Biochemist: The target is a phosphomevalonate kinase from Eumetazoa, and the binder is a 64-residue minibinder.

Target sequence: MGSIRHFVVIISGKRKSGKDYISSKLLACLGPNKCAILPLSGPLKKQYAKDHNLDFDRLLDATEYKEHYRQDMIQWGEEKRNQDPGYFCRLATEGEGSEKDIWIISDARRLSDVVYFRDKYKEDVITIRVEADLSVRQQRGFVFTEGIDDAESECGLDSGCNWDIVIYNNNNQEKLEDSISKILKRIPSTS

Starting binder: MTDKETILKFLEILKKKDVEGAIEFYKKVKKQGNKDLTSQLEVIFQMYLDGELEDFEDYLPMLN

Modelled complex:
Amino acid sequence: MGSIRHFVVIISGKRKSGKDYISSKLLACLGPNKCAILPLSGPLKKQYAKDHNLDFDRLLDATEYKEHYRQDMIQWGEEKRNQDPGYFCRLATEGEGSEKDIWIISDARRLSDVVYFRDKYKEDVITIRVEADLSVRQQRGFVFTEGIDDAESECGLDSGCNWDIVIYNNNNQEKLEDSISKILKRIPSTS
Amino acid sequence: MTDKETILKFLEILKKKDVEGAIEFYKKVKKQGNKDLTSQLEVIFQMYLDGELEDFEDYLPMLN
Repeated sequence: MGSIRHFVVIISGKRKSGKDYISSKLLACLGPNKCAILPLSGPLKKQYAKDHNLDFDRLLDATEYKEHYRQDMIQWGEEKRNQDPGYFCRLATEGEGSEKDIWIISDARRLSDVVYFRDKYKEDVITIRVEADLSVRQQRGFVFTEGIDDAESECGLDSGCNWDIVIYNNNNQEKLEDSISKILKRIPSTS
Repeated sequence: MTDKETILKFLEILKKKDVEGAIEFYKKVKKQGNKDLTSQLEVIFQMYLDGELEDFEDYLPMLN
């Protein structure tokens, strides 16, 4: 139980901030042998697909299927969170990729998500907020959508969280690469 | 092709919004049998389908 040690990288940001790109670049640099992105929504989607006889390969071949089930998945997930705020965090740490030394949590949306990992993994957690100016996000195609961008899942980390690193991603590729390098220096070398 | 190069190449395909190309690339990598790499390409692709990887320079057409 105490022989496996994990380092947790929490990345948060609004839509079109670049948080998913940064998560993916970190994975590329660290390598899938040592590191995994563990989506908090991943266990939800996999379990939902199983329950409805969906095949991931067929989903990739069959377009437009996800919108049909989107509302049901959201409602089901909220019911689970109402019963247990840490439910998906726990499932993500027990599922595919959780055997890796380094975990990237790329979709923390609530303070309870951050608290879950900080309480359990203590100093083996680094928290990163990705910021981009609204005008930059709009240039990337951000269009405010009522019911999504004003929801707790998108606004819940706007304040009240002390981030270890804040990254400003405003269309400067060289500065972005410097920020990624800064993050990598904070991650312990493991082998 | 290294795992890093594979992931970066996959990201470039997604930045171009070449969904069919991304599927073809994923299937090719999957046949090579590297489960760790394949699993993470699946995660990245799912993030893209949910609109999350559109954080790159791939904007919707502006001609309406």

What does the site look like?

Structural biologist: It spans helices, a short strand and several loops. All structures here are computer models, and each effect on binding is predicted by scoring them, not measured. The binder's first helix lies against the target from Ser24 to Pro32. Its third helix crosses target Ala36, Ile37 and Pro39, and its acidic residues meet target Lys16, Lys45, Lys66, Lys100 and Arg109.

Biochemist: Each variant is made from the best design so far and compared with it. What does glutamate in place of binder Asp3 do?

Structural biologist: Predicted affinity is about the same. Either side chain rests against target Pro32 from the first helix, so the extra length seems to add nothing. The starting design stays.

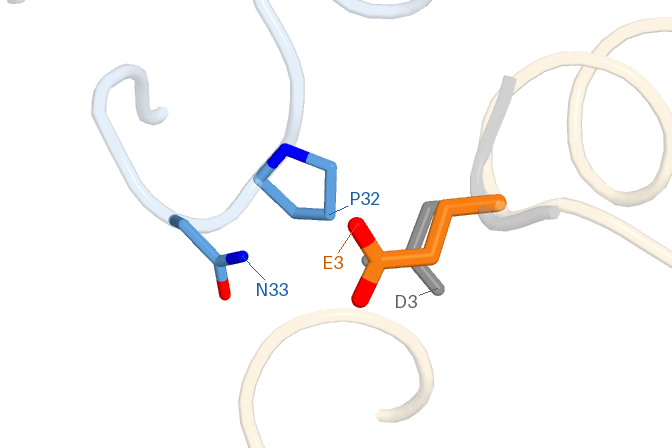
Glutamate (orange) in place of binder Asp3 (gray), with target Pro32 and Asn33 in blue. Only one of the repeated predictions is pictured each time, with dashes for its possible hydrogen bonds; the text goes by what most predictions agree on, which may be fewer bonds.

Biochemist: What about valine in place of Ile23, with tyrosine in place of Gln46?

Structural biologist: The pair is expected neither to help nor to hurt, and is not kept. Binder Ile23, in the second helix, only grazes target Leu60, while Gln46, in the third, brushes target Lys45 and Leu59. Neither replacement finds a lasting contact, but there is little to lose.

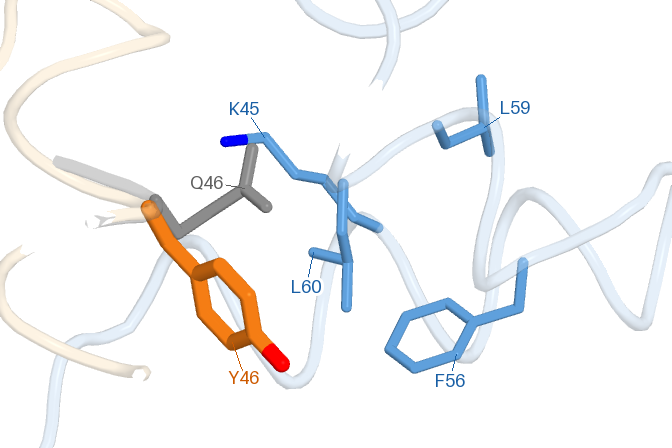
Tyrosine in place of binder Gln46, with target Lys45, Phe56, Leu59 and Leu60.

Biochemist: And asparagine in place of Ile7, with glutamate in place of Asp58?

Structural biologist: That is a large predicted loss. Binder Ile7 sits against target Leu27 and Ala28, whereas Asp58, in the fourth helix, hardly reaches target Arg140. The variant cannot be placed reliably. A polar amide on that hydrophobic patch is the likelier cause, though the two mutations are not tested separately.

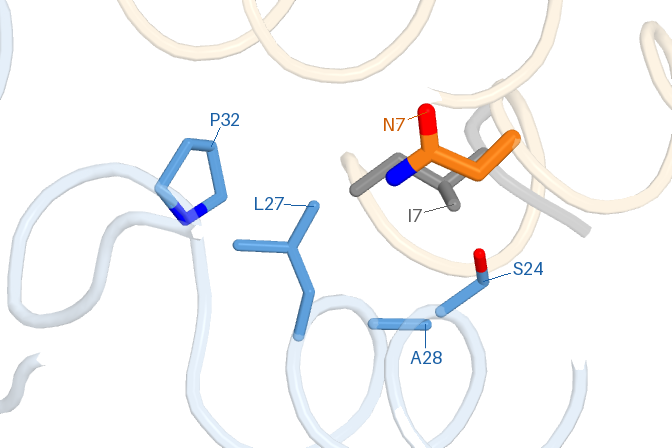
Asparagine in place of binder Ile7, overlaid on the earlier pose beside target Leu27 and Ala28.

Biochemist: How does histidine in place of Gln40 fare, with phenylalanine in place of Tyr59?

Structural biologist: It is expected to reduce affinity. Binder Gln40 lies against target Leu27, Ala36 and Ile37 and hydrogen-bonds to the Ile37 backbone. Histidine bonds to the backbone of target Pro32 instead, the binder shifts, and its Asp36 and Leu37 leave that proline. Binder Phe59 gains a contact with target Val143 that tyrosine lacks. Losing the bond to the strand may outweigh that, but either mutation could contribute.

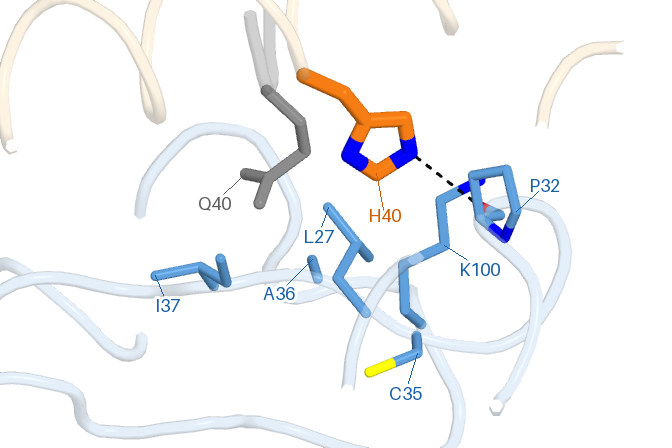
Histidine in place of binder Gln40, with target Leu27, Pro32, Ala36 and Ile37.

Biochemist: What happens with methionine in place of Gln46?

Structural biologist: This is expected to hurt badly. Glutamine only skims target Lys45 and Leu59, yet with methionine there is no dependable model of the complex. Tyrosine is tolerated here in the earlier pair, and the contacts don't explain the difference.

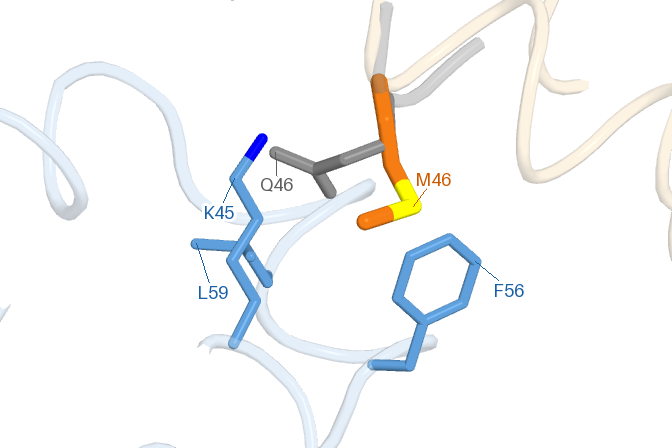
Methionine in place of binder Gln46, overlaid on the earlier pose beside target Lys45, Phe56 and Leu59.

Biochemist: And lysine in place of both Leu8 and Glu52?

Structural biologist: By the score, it is far inferior. Binder Leu8 leans on target Lys25 and Ala28, and Glu52 forms a salt bridge with target Arg109, although it lies near target Asp20. The variant's placement is uncertain. Each lysine would bring positive charge toward a basic target residue, so either could be responsible.

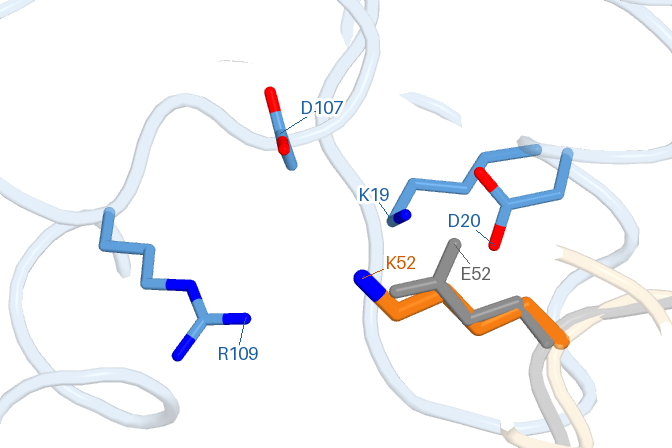
Lysine in place of binder Glu52, with target Lys19, Asp20, Asp107 and Arg109.

Biochemist: What about valine in place of Leu8, alone?

Structural biologist: The score is essentially level, so leucine stays. Valine gives up target Lys25 and scarcely reaches Ala28, which suggests that leucine's full reach is dispensable here.

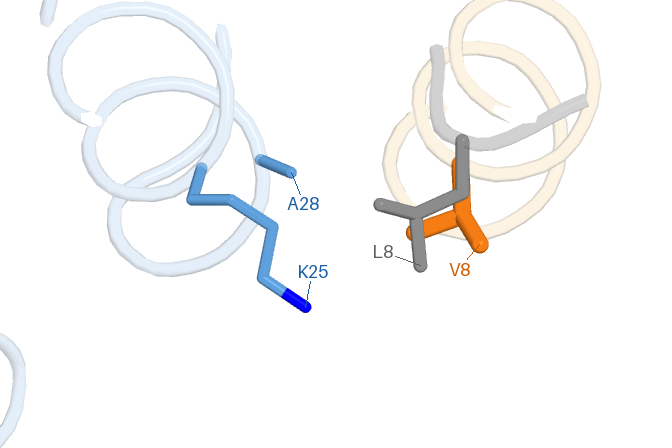
Valine in place of binder Leu8, with target Lys25 and Ala28.

Biochemist: What comes of phenylalanine in place of Ser39, with aspartate in place of Gly51?

Structural biologist: A predicted gain, and both third-helix mutations are carried forward. Serine barely meets target Glu96, while the larger ring lies against it. Binder Asp51 likewise turns a glancing contact with target Lys16 into a firm one of complementary charge, despite nearby target Asp20. The binder shifts, pairing its Glu52 with target Lys16, while its Asp50 loses salt bridges to target Lys45 and Lys66. Both larger side chains may fill unused space, but the credit cannot be divided.

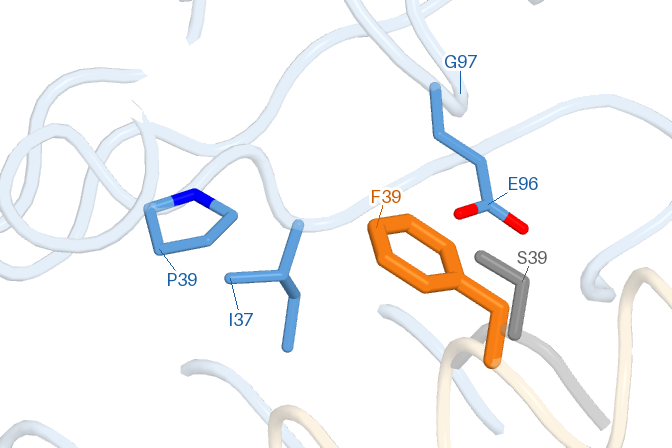
Phenylalanine in place of binder Ser39, with target Ile37, Pro39, Glu96 and Gly97.

Biochemist: On that background, what does valine in place of binder Leu60 do?

Structural biologist: It is expected to reduce affinity sharply. In the best design so far, this fourth-helix leucine touches the target's own Leu60. With valine, no trustworthy arrangement emerges. A shorter, beta-branched side chain might miss that hydrophobic partner or unsettle the helix.

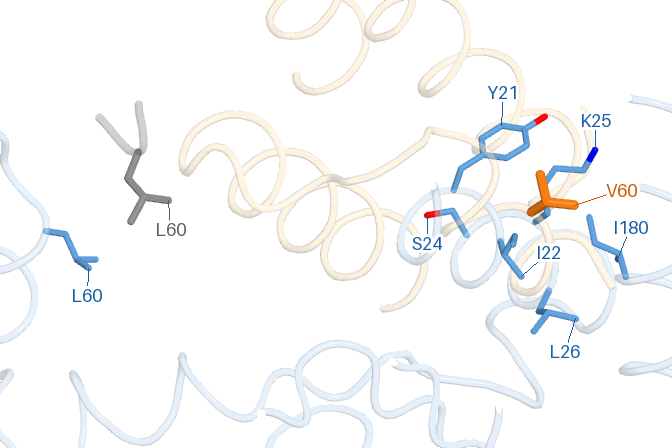
Valine in place of binder Leu60, overlaid on the earlier pose, with target Tyr21, Lys25 and Leu60.

Biochemist: And arginine in place of Lys4?

Structural biologist: No real change is predicted, and lysine stays. Both long, positive side chains lie against target Ala28. Binder Glu57 picks up a contact with target Leu60, without evident benefit.

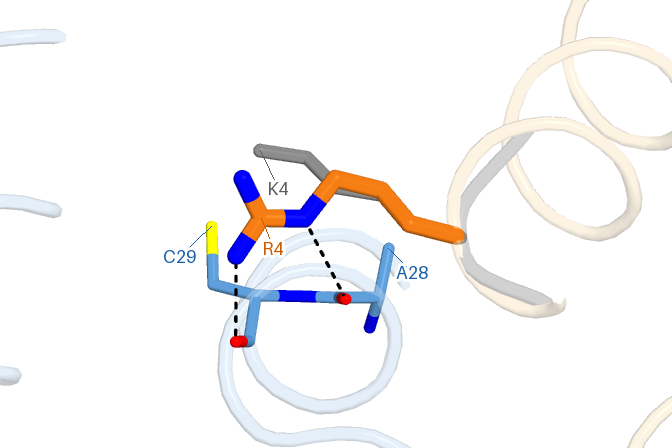
Arginine in place of binder Lys4, with target Ala28 and Cys29.

Biochemist: How about histidine in place of Asp36?

Structural biologist: The predicted loss is large. Binder Asp36, early in the third helix, touches target Pro32 and forms a salt bridge with Lys100, close to the target's acidic Glu99. Histidine still touches Pro32 and Lys100 and hydrogen-bonds to the target backbone at Pro32 and Cys35. But the salt bridge goes, the binder shifts, and its Leu11 and Leu37 lose contacts. The charge pair may help hold the binder in position.

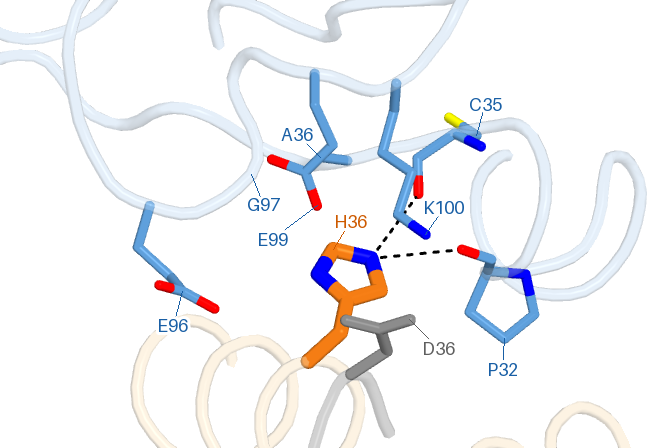
Histidine in place of binder Asp36, with target Pro32, Cys35, Glu99 and Lys100.

Biochemist: And glutamine in place of that same Asp36?

Structural biologist: This too is expected to hurt greatly. Glutamine hydrogen-bonds to target Lys100, but the binder moves, and its positions 36 and 37 leave target Pro32 as its Ile7 reaches it. Both replacements remove the like charge near target Glu99, so I infer that the salt bridge is worth more than that repulsion costs.

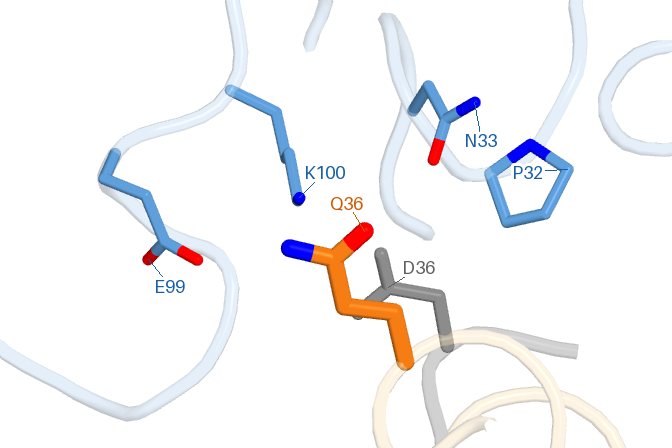
Glutamine in place of binder Asp36, with target Pro32, Glu99 and Lys100.

Biochemist: What about tyrosine in place of Phe39, with phenylalanine in place of Asp58?

Structural biologist: That variant is inferior by the score. Tyrosine keeps the contact with target Glu96, and binder Phe58 reaches target Ser153, where aspartate has no steady partner. The pose changes, and binder Asp50 regains its salt bridge to target Lys45. These contacts don't account for the loss, and neither mutation is kept.

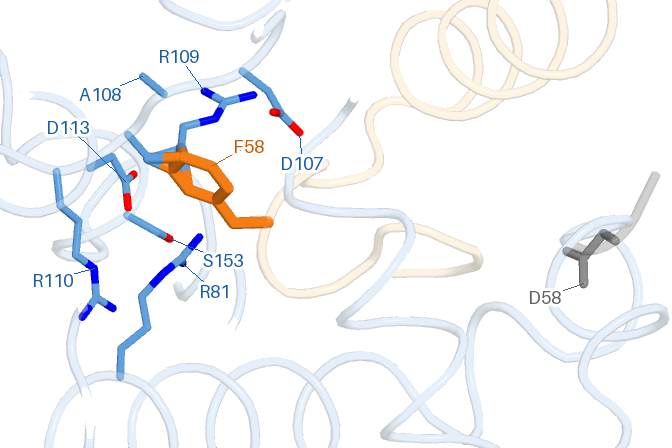
Phenylalanine in place of binder Asp58, with the old binder overlaid on the new pose, near target Arg109, Arg110 and Ser153.

Biochemist: What does isoleucine in place of Gln40 do?

Structural biologist: Affinity is expected to fall steeply, and the complex cannot be modelled with confidence. Isoleucine's side chain cannot make glutamine's hydrogen bond to the backbone of target Ile37. The histidine variant also loses that bond, which supports its importance.

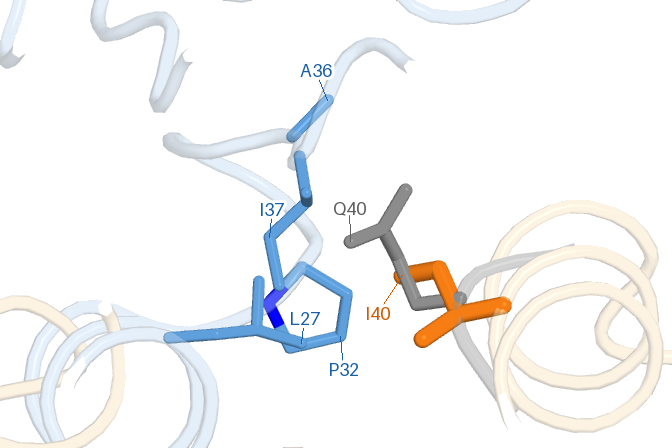
Isoleucine in place of binder Gln40, overlaid on the earlier pose beside target Leu27, Ala36 and Ile37.

Biochemist: And leucine in place of Glu57?

Structural biologist: It is expected to enhance affinity greatly, and this becomes the best design so far. From the fourth helix, glutamate only brushes target Leu60 and Lys66, whereas leucine settles against target Lys45 and Leu60. A nonpolar side chain plausibly suits that leucine and the lysine's hydrocarbon stem. The binder also shifts, bringing its Asp51 backbone and Leu53 to target Arg15, so some benefit may be indirect. That comes despite binder Lys17 nearing target Lys16 and binder Leu11 leaving target Lys25.

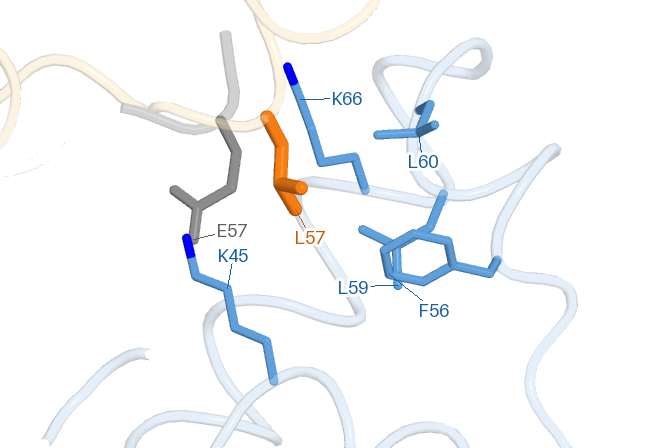
Leucine in place of binder Glu57, with target Lys45, Leu60 and Lys66.

Biochemist: How does serine in place of both Val43 and Asp50 fare?

Structural biologist: It brings a heavy predicted loss, with no reliable placement. Binder Val43 covers target Ile37 and Pro39, while Asp50 now only grazes target Arg15 and Ser41. Removing valine's hydrophobic contact is the more plausible cause, though the pair cannot establish it.

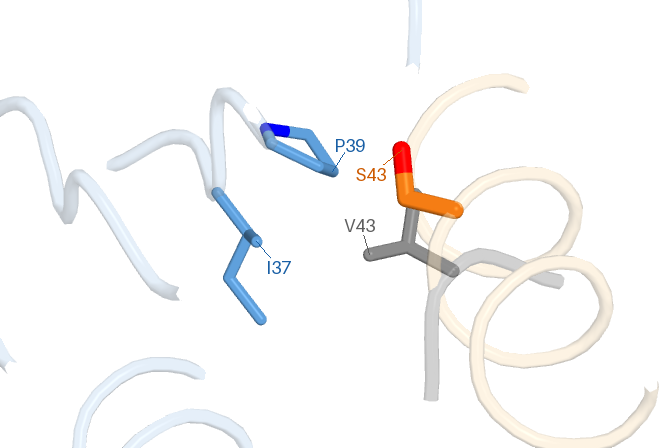
Serine in place of binder Val43, with target Ile37 and Pro39.

Biochemist: And glutamine in place of Asp55?

Structural biologist: It is expected to hurt, so aspartate stays. Binder Asp55, in the loop before the fourth helix, now forms a salt bridge with target Lys45. Glutamine lies against target Arg70 instead. Binder Asp50 takes over the pairing with Lys45, apparently without making up the difference.

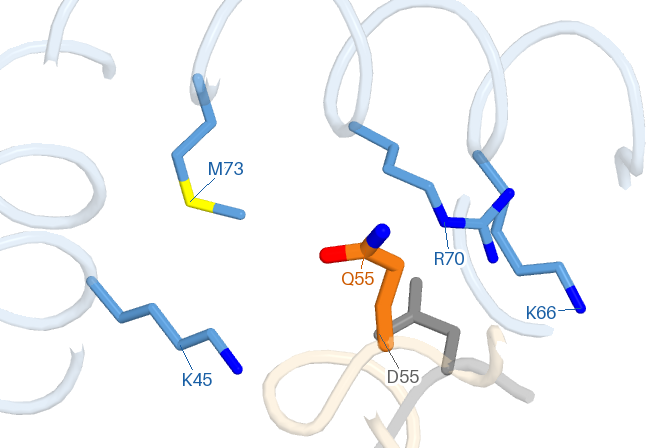
Glutamine in place of binder Asp55, with target Lys45, Lys66 and Arg70.

Biochemist: Which design is best overall?

Structural biologist: The one with phenylalanine in place of Ser39, aspartate in place of Gly51 and leucine in place of Glu57. It is far superior to the start by the score, and its interface is predicted with confidence.

Final binder: MTDKETILKFLEILKKKDVEGAIEFYKKVKKQGNKDLTFQLEVIFQMYLDDELEDFLDYLPMLN

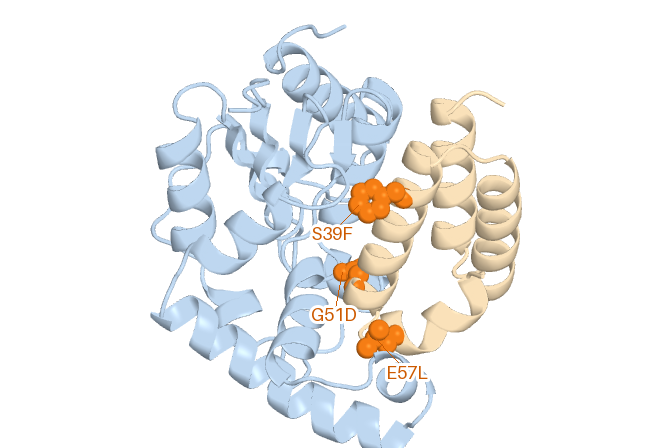
The final complex, with the target pale blue, the binder pale orange and side chains that differ from the start as orange spheres.

Biochemist: So what does this target want from a binder?

Structural biologist: The predictions favor hydrophobic side chains on several patches: binder Ile7 on target Leu27 and Ala28, binder Val43 on target Ile37 and Pro39, and binder Leu57 and Leu60 around target Leu60. That last patch has the clearest support, from single mutations.

They also favor specific polar partners: binder Gln40 for the backbone of target Ile37, and aspartates at binder positions 36 and 55 for target Lys100 and Lys45. Binder Phe39 and Asp51, beside target Glu96 and Lys16 respectively, are favored as a pair.

Conservative mutations at binder positions 3, 4 and 8 make little predicted difference. The predictions argue against neutralizing Asp36 or Asp55, replacing Gln40, shortening the binder's Leu60 or putting methionine at position 46. Less certainly, since these mutations come in pairs, they disfavor polar residues at binder positions 7 and 43 and lysines at 8 and 52.